Target, a bacterial YgiT-type zinc finger domain-containing protein: MGSAIRETYSEQHVTYTLEMDGKFYIVEHVPARVCLETGEQYFAPETVENIQKIIWGQRKPVKVIETPVYEFGLVATHP

Starting nanobody, numbered sequentially along the chain: EVQLVESGGGLVKPGGSLRLSCAASGFTISDYAMAWFRQAPGKEREFVSAITAGGDTFYADSVKGRFTISRDNAKNSLYLQMNSLRAEDTAVYYCARHALDLGPSSSSGKVYWGQGTLVTVSS

The predicted pose of the binder on its target:
Amino acid sequence: MGSAIRETYSEQHVTYTLEMDGKFYIVEHVPARVCLETGEQYFAPETVENIQKIIWGQRKPVKVIETPVYEFGLVATHP
Amino acid sequence: EVQLVESGGGLVKPGGSLRLSCAASGFTISDYAMAWFRQAPGKEREFVSAITAGGDTFYADSVKGRFTISRDNAKNSLYLQMNSLRAEDTAVYYCARHALDLGPSSSSGKVYWGQGTLVTVSS
């Protein structure tokens, strides 16, 4: 008889990111349940709603960062 | 396979009304936040409205009081009722599903887009 796989969850604060139309939205310190075995993150409905209010409610960001962007084909390396 | 198919666009005079529909397949619409976006010629795609899994709604300032988002869970469909239409509402309207669950931290959320339906508001 085989054994069942057991999943364990931890309450953590995580960073949520969304990429949409070439823009990246970062929400820090989001409460989540994290599956320790898989790393999957789960947000309560209230947390999801708050993330969407933060992103789409035209709230001013606390900071804006610059991040490098690379095109895959440009590292093919010589003449 | 996740699919979103919009319908209900067309030509309408200013002050008129249209109702857009988005038929969803490959997932249960009530488990996800759903949204409408639009893209006018020469402009970036912009947020119009969203509804959370819990049923809370959000609207861009430019459409508040005129547009109403809703869903019918039995038909697995999202709707946008558009009233008091104006020329600036002319755009291709897109249905979107937001990611609610993510894999390992720092992965980008994935937005699933429909193909869009054209709304033209012209006198």
């Amino acid at each position: 008889m085989g054994s069942a796989i057991r999943e364990t969850y931890s309450e953590q604060h995580v960073t949520y990111t969304l990429e949409m139309d070439g823009k990246f939205y970062i929400v820090e310190h989001v409460p989540a349940r994290v599956c320790l075995e898989t790393g999957e993150q789960y947000f309560a409905p209230e947390t999801v709603e708050n993330i969407q209010k933060i992103i789409w409610g035209q709230r001013k960001p606390v900071k804006v960062i610059e991040t490098p962007v690379y095109e895959f084909g440009l590292v093919a390396t010589h003449p | 396979e996740v699919q979103l198919v919009e319908s209900g666009g067309g030509l309408v005079k200013p002050g008129g009304s249209l109702r857009l529909s988005c038929a969803a397949s490959g997932f249960t619409i009530s488990d996800y936040a759903m949204a409408w976006f639009r893209q006018a010629p020469g402009k970036e795609r912009e947020f119009v409205s969203a509804i959370t899994a819990g049923g809370d709604t959000f609207y861009a300032d430019s459409v508040k009081g005129r547009f109403t988002i809703s869903r019918d869970n039995a038909k697995n469909s999202l709707y946008l009722q558009m009233n008091s239409l104006r020329a600036e509402d002319t755009a291709v309207y897109y249905c979107a599903r937001h990611a609610l669950d993510l894999g390992p931290s720092s992965s980008s959320g994935k937005v699933y887009w429909g193909q869009g339906t054209l709304v033209t508001v012209s006198s």

All structures and binding outcomes here are computed predictions, not measurements.

## Variant 1: position 101

What does the charge reversal D101->R do in the nanobody's CDR3 loop?

Prediction: Modelled binding is stronger, so this becomes the parent, the design that further mutations build on. The aspartate has no stable target contact, and the arginine only grazes target V48. The benefit may be indirect: binder T52 now packs against target Q52, binder A96 meets target W56, and the backbone of binder L100 hydrogen-bonds to target Y16.

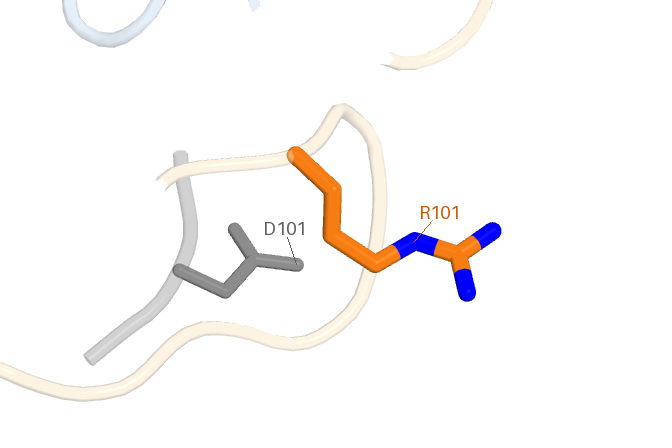
D101->R, with the old side chain gray and the new orange; target residues, blue in close-ups, are too distant to appear here. Here and below, any dashes link polar atoms that lie close in one sampled model; the text counts only contacts that most of the models share.

## Variant 2: positions 52 and 108

What about adding positive charges with T52->R in CDR2 and S108->K in CDR3?

Prediction: The variant ranks lower. Arginine rests against target E49 without threonine's hydrogen bond to it or packing on target Q52, while lysine loosens the contact with target T17. Either mutation could be responsible.

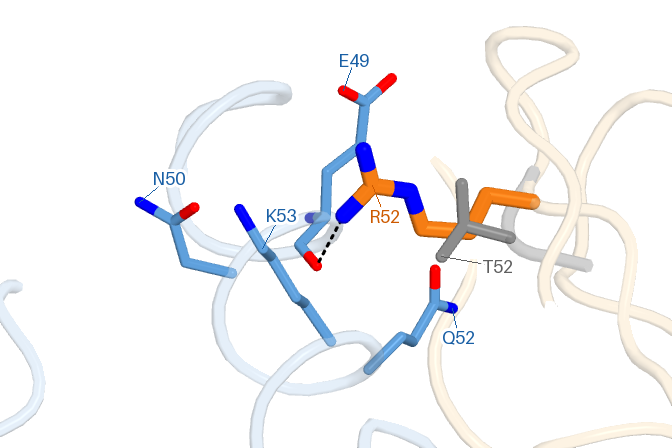
T52->R beside target E49, Q52 and K53.

## Variant 3: position 106

How does CDR3 take the hydrophobic swap S106->V?

Prediction: Computed binding is weaker. Both side chains merely brush target F43, so local contacts explain little. Elsewhere, binder T52 loses its packing on target Q52, and binder L100 its backbone bond to target Y16.

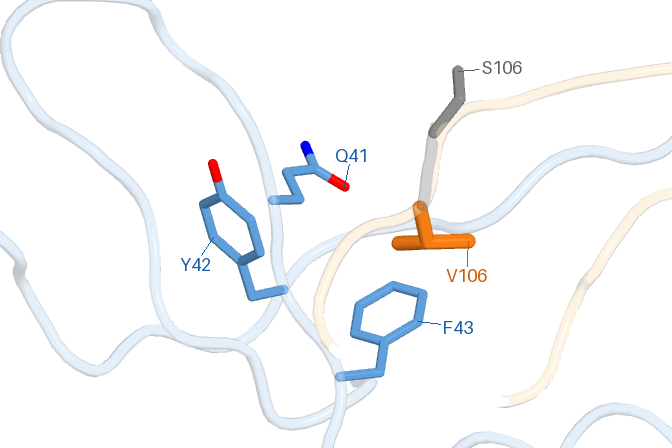
S106->V near target Q41, Y42 and F43.

## Variant 4: positions 50 and 99

What if A50->G trims CDR2 while A99->R enlarges CDR3?

Prediction: The nanobody is far less likely to bind, by the model, and has no reliable placement. Glycine removes the methyl group that meets target W56, and arginine puts a bulky charge near target Y16 and L18. Both plausibly suit these hydrophobic surroundings poorly.

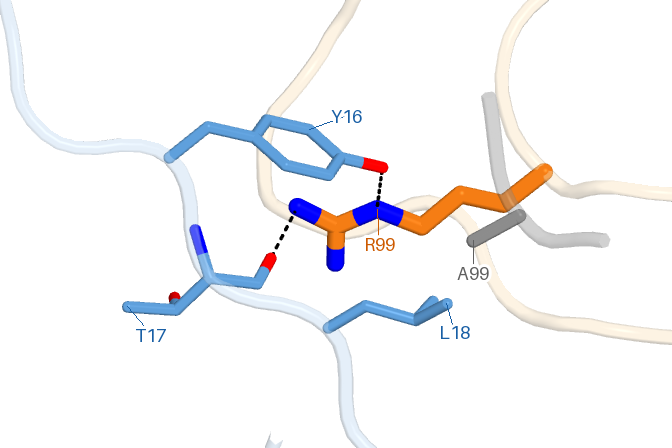
A99->R with target Y16, T17 and L18.

## Variant 5: position 96

What follows from A96->E at the base of CDR3?

Prediction: The modelled interaction gets much weaker, and the bound arrangement becomes uncertain. The parent's alanine lies against target W56, where a larger, charged side chain is probably costly to bury.

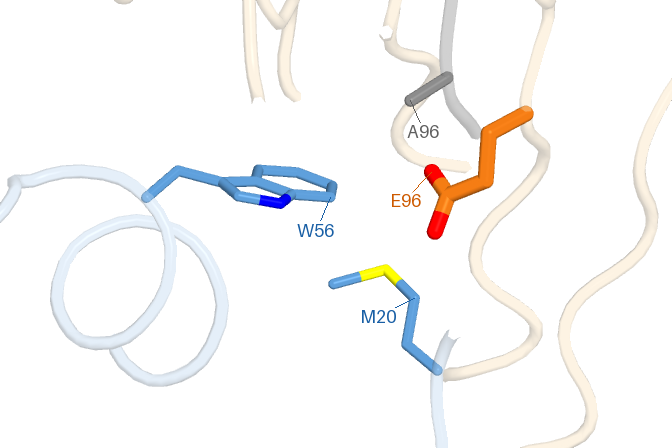
A96->E beside target M20 and W56.

## Variant 6: position 109

What happens when G109->R gives a CDR3 glycine a side chain?

Prediction: This is a poorer predicted binder. Glycine pairs its backbone with those of target T17 and E19. Arginine keeps only the E19 link, and binder S107 also loses its backbone bond to target T17. Glycine's conformational freedom may be what permits this pairing.

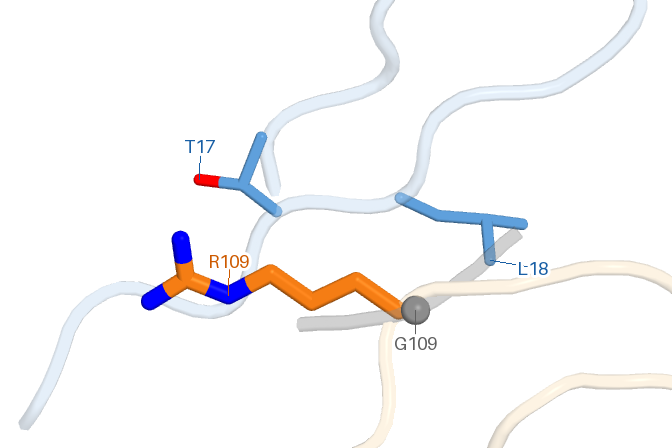
G109->R next to target T17 and L18.

## Variant 7: positions 105 and 110

How do the aromatic mutations S105->W and K110->Y fare in CDR3?

Prediction: The pair ranks lower. In the parent, the serine sits against target F43 and the lysine against target E19. The variant cannot be positioned with confidence, leaving its contacts and each mutation's share unclear.

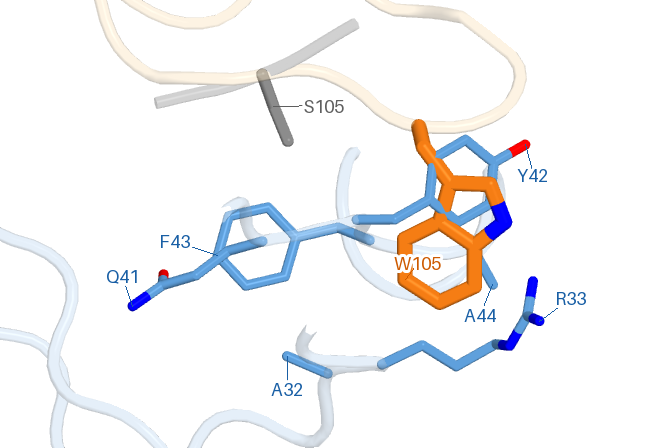
S105->W overlaid on the parent's pose, near target Q41, Y42 and F43.

## Variant 8: positions 99 and 105

And if CDR3 receives compact valines, A99->V and S105->V?

Prediction: Modelled binding is much weaker, with no trustworthy structure of the complex. The parent's alanine skims target Y16 and L18, and its serine meets target F43. Branching close to the backbone might crowd either site.

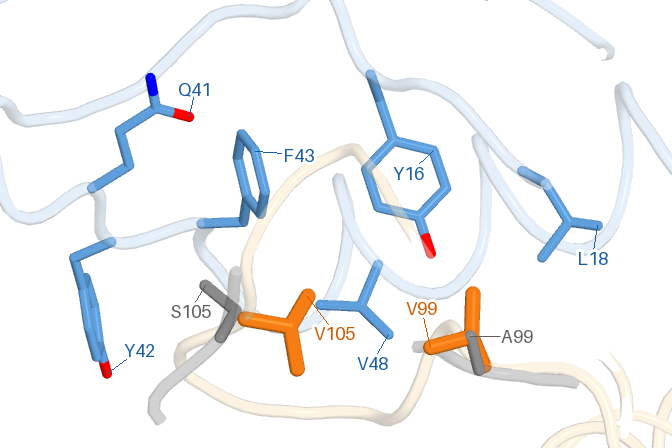
A99->V and S105->V overlaid on the parent's pose, with target Y16, L18, Q41 and F43.

## Variant 9: positions 52 and 99

What comes of adding hydrophobic bulk through T52->F in CDR2 and A99->I in CDR3?

Prediction: Binding is less likely, by the model. Phenylalanine spreads across target E49, Q52 and K53 but cannot replace threonine's hydrogen bond to E49. Neighbouring binder A53 and G54 lose their backbone bonds to this helix, and isoleucine finds no lasting partner. The extra packing apparently fails to offset the losses.

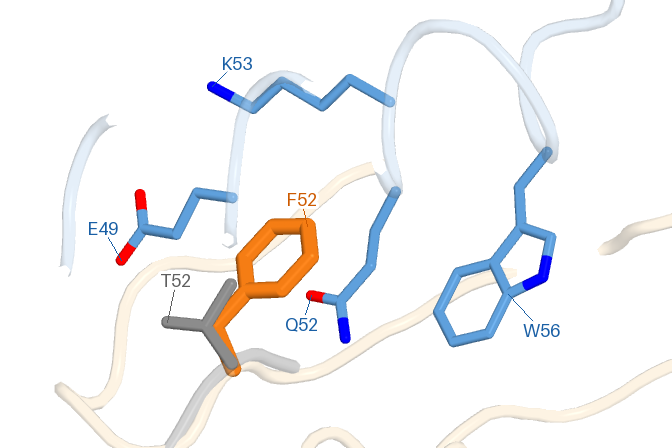
T52->F with target E49, Q52, K53 and W56, the parent overlaid on the variant's pose.

## Variant 10: positions 99 and 102

How does CDR3 respond to A99->S together with L102->W?

Prediction: The modelled interaction gets much stronger, and both mutations enter the parent. Where leucine meets target V48, tryptophan lies against target P45, a favorable kind of pairing between an aromatic ring and proline. Serine only grazes target Y16. Binder G103 gains a backbone bond to target F43, binder H98 a hydrogen bond to target Y16, and binder F58 packing on target W56. The mutations' contributions cannot be separated.

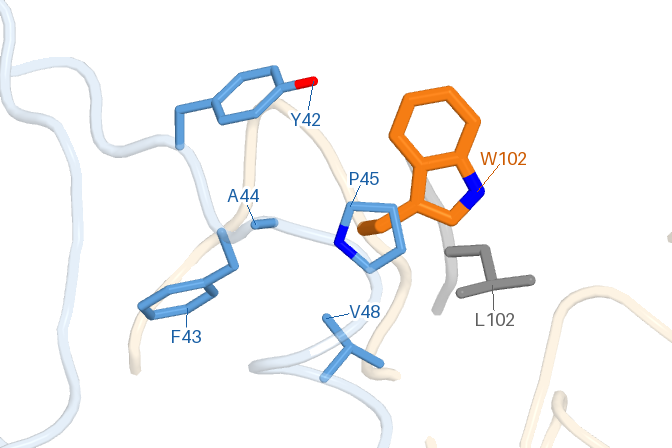
L102->W among target F43, P45 and V48.

## Variant 11: position 56

Binder D56 in CDR2 sits between target E49 and K53, so what does D56->R do?

Prediction: The variant ranks far lower. Arginine turns repulsion from target E49 into a salt bridge but gives up the bridge to target K53. Binder F58 also leaves target W56 and G57, and binder A53 loses its backbone bond to target Q52. This wider disturbance may outweigh the new charge pair.

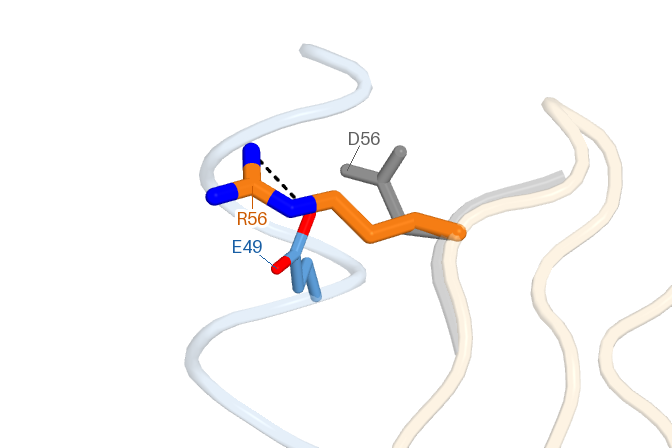
D56->R near target E49, the parent overlaid on the variant's pose.

## Variant 12: position 104

Does it matter if P104->T removes CDR3's proline?

Prediction: Computed binding is about the same. Proline's packing against target E40 and Y42 gives way to glancing contacts, suggesting that its rigid ring is dispensable.

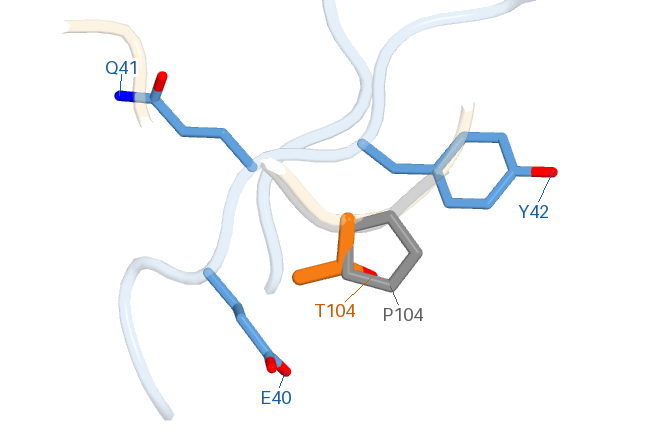
P104->T beside target E40, Q41 and Y42.

## Variant 13: position 101

What if R101->Y exchanges a CDR3 charge for a ring?

Prediction: The result is a poorer predicted binder. Either residue hardly reaches target V48, so the effect seems indirect. Binder F58 loses its packing on target W56, and binder G103 its backbone bond to target F43.

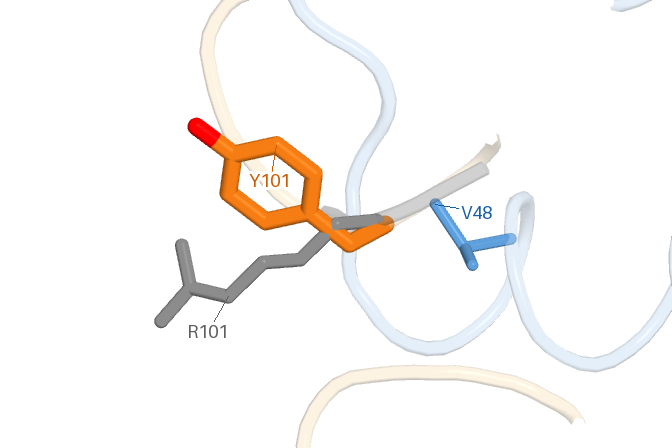
R101->Y near target V48.

## Variant 14: positions 56 and 104

How do D56->S in CDR2 and P104->K in CDR3 fare together?

Prediction: This is a better predicted binder and becomes the parent. Lysine preserves the packing on target E40 and Y42 and adds a salt bridge to E40. Serine sacrifices the bridge to target K53 but removes a negative charge beside target E49. Either change, or both, could supply the gain.

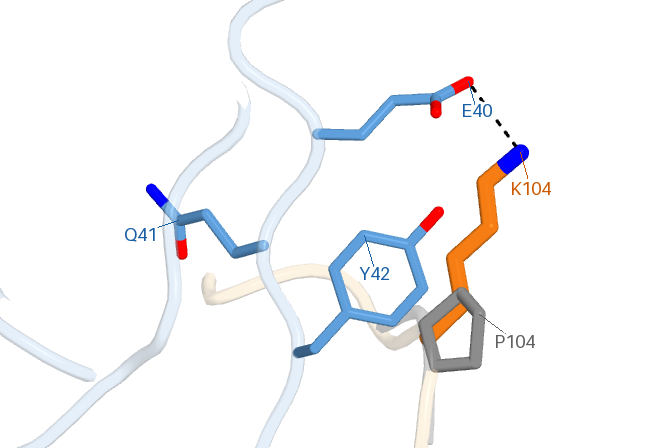
P104->K with target E40, Q41 and Y42.

## Variant 15: position 58

What happens when F58->L makes a CDR2 aromatic aliphatic?

Prediction: Modelled binding is much weaker. Phenylalanine spans target K53, W56 and G57, whereas leucine reaches only K53. Binder H98 also loses its hydrogen bond to target W56. The broad, flat ring seems to matter beyond simple hydrophobicity.

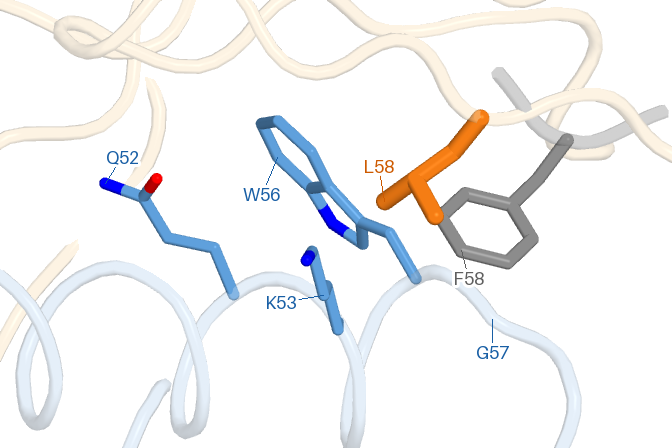
F58->L facing target K53, W56 and G57.

## Variant 16: positions 33 and 102

What about A33->R in CDR1, with W102->L restoring leucine in CDR3?

Prediction: Binding is far less likely, by the model, and no dependable pose emerges. Arginine may crowd target Q52, where alanine fits closely, while leucine offers less surface to target P45 and V48. Earlier parents dock with that leucine, which casts suspicion on arginine for the lost pose.

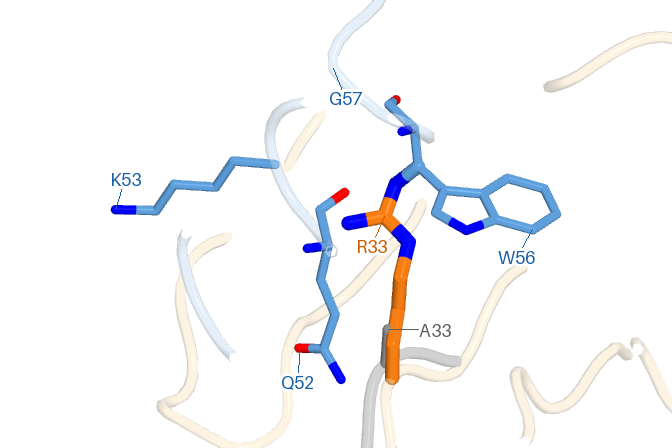
A33->R near target Q52, K53 and W56.

## Variant 17: positions 58 and 102

And if W102->L instead accompanies F58->T in CDR2?

Prediction: The combination ranks far lower. Threonine retains target G57 but loses K53 and W56, echoing the earlier removal of this ring. Leucine still meets target P45 and V48, although binder G103 loses its backbone bond to target F43. Both mutations may contribute.

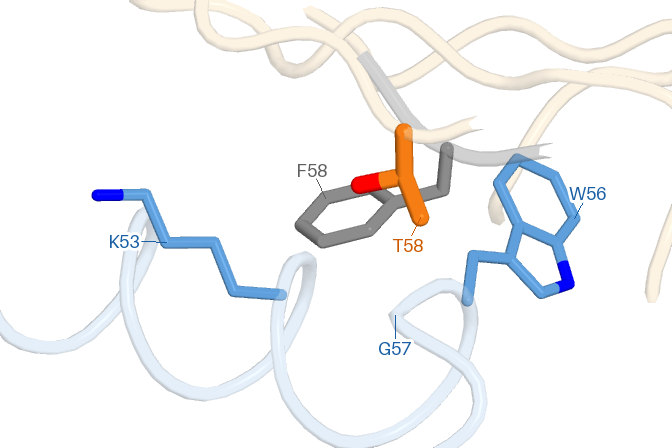
F58->T with target K53, W56 and G57.

## Variant 18: position 56

What does a longer neutral side chain, S56->Q, do in CDR2?

Prediction: The modelled interaction is essentially unchanged, and the parent keeps serine. Glutamine packs against and hydrogen-bonds to target K53, which serine only brushes. Meanwhile, binder T52 loses its packing on target K53 and binder W102 on target V48, perhaps cancelling the gain.

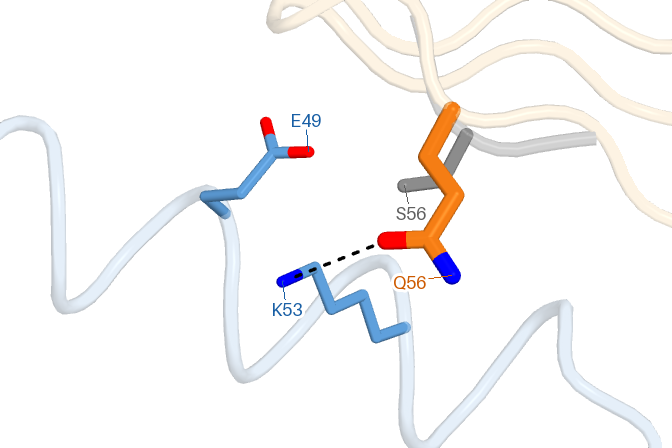
S56->Q beside target E49 and K53.

## What this target wants

Variant 14 is the best design overall and ranks far higher than the start, carrying D56->S, A99->S, D101->R, L102->W and P104->K.

Its sequence: EVQLVESGGGLVKPGGSLRLSCAASGFTISDYAMAWFRQAPGKEREFVSAITAGGSTFYADSVKGRFTISRDNAKNSLYLQMNSLRAEDTAVYYCARHSLRWGKSSSSGKVYWGQGTLVTVSS

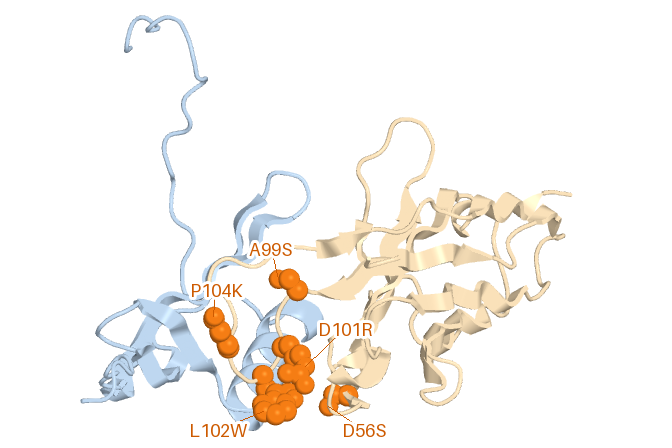
The final complex, with the target pale blue, the binder pale orange and side chains that differ from the start as orange spheres.

The predictions favor a close fit around target W56, built from small binder residues A35 and A50 together with F37, F47, F58, H98 and V111. Phenylalanine at binder position 58 has particularly direct support. Along the same target helix, they favor a small hydrogen-bonding residue at binder position 52, with neutral serine or glutamine acceptable at 56. Framework residues E44 and R45 add salt bridges to target K23 and D21, though no variant tests them.

In CDR3, the favored design places L100 against target Y16, F43, V48 and I51, tryptophan at 102 over target P45, and lysine at 104 beside target E40. It has serine at 99 and arginine at 101; the gains involving 99, 102 and 104 come only from paired mutations. Binder G103, S105, S107 and G109 hydrogen-bond backbone to backbone with the target's strands, which argues for keeping them small.

The predictions disfavor glutamate at binder position 96, arginine at 56 or 109, tyrosine at 101, valine at 106 and loss of the ring at 58. Less certainly, they also disfavor bulk at 33, 52, 99 and 105. A new contact appears useful mainly when the surrounding packing and backbone hydrogen bonds survive it.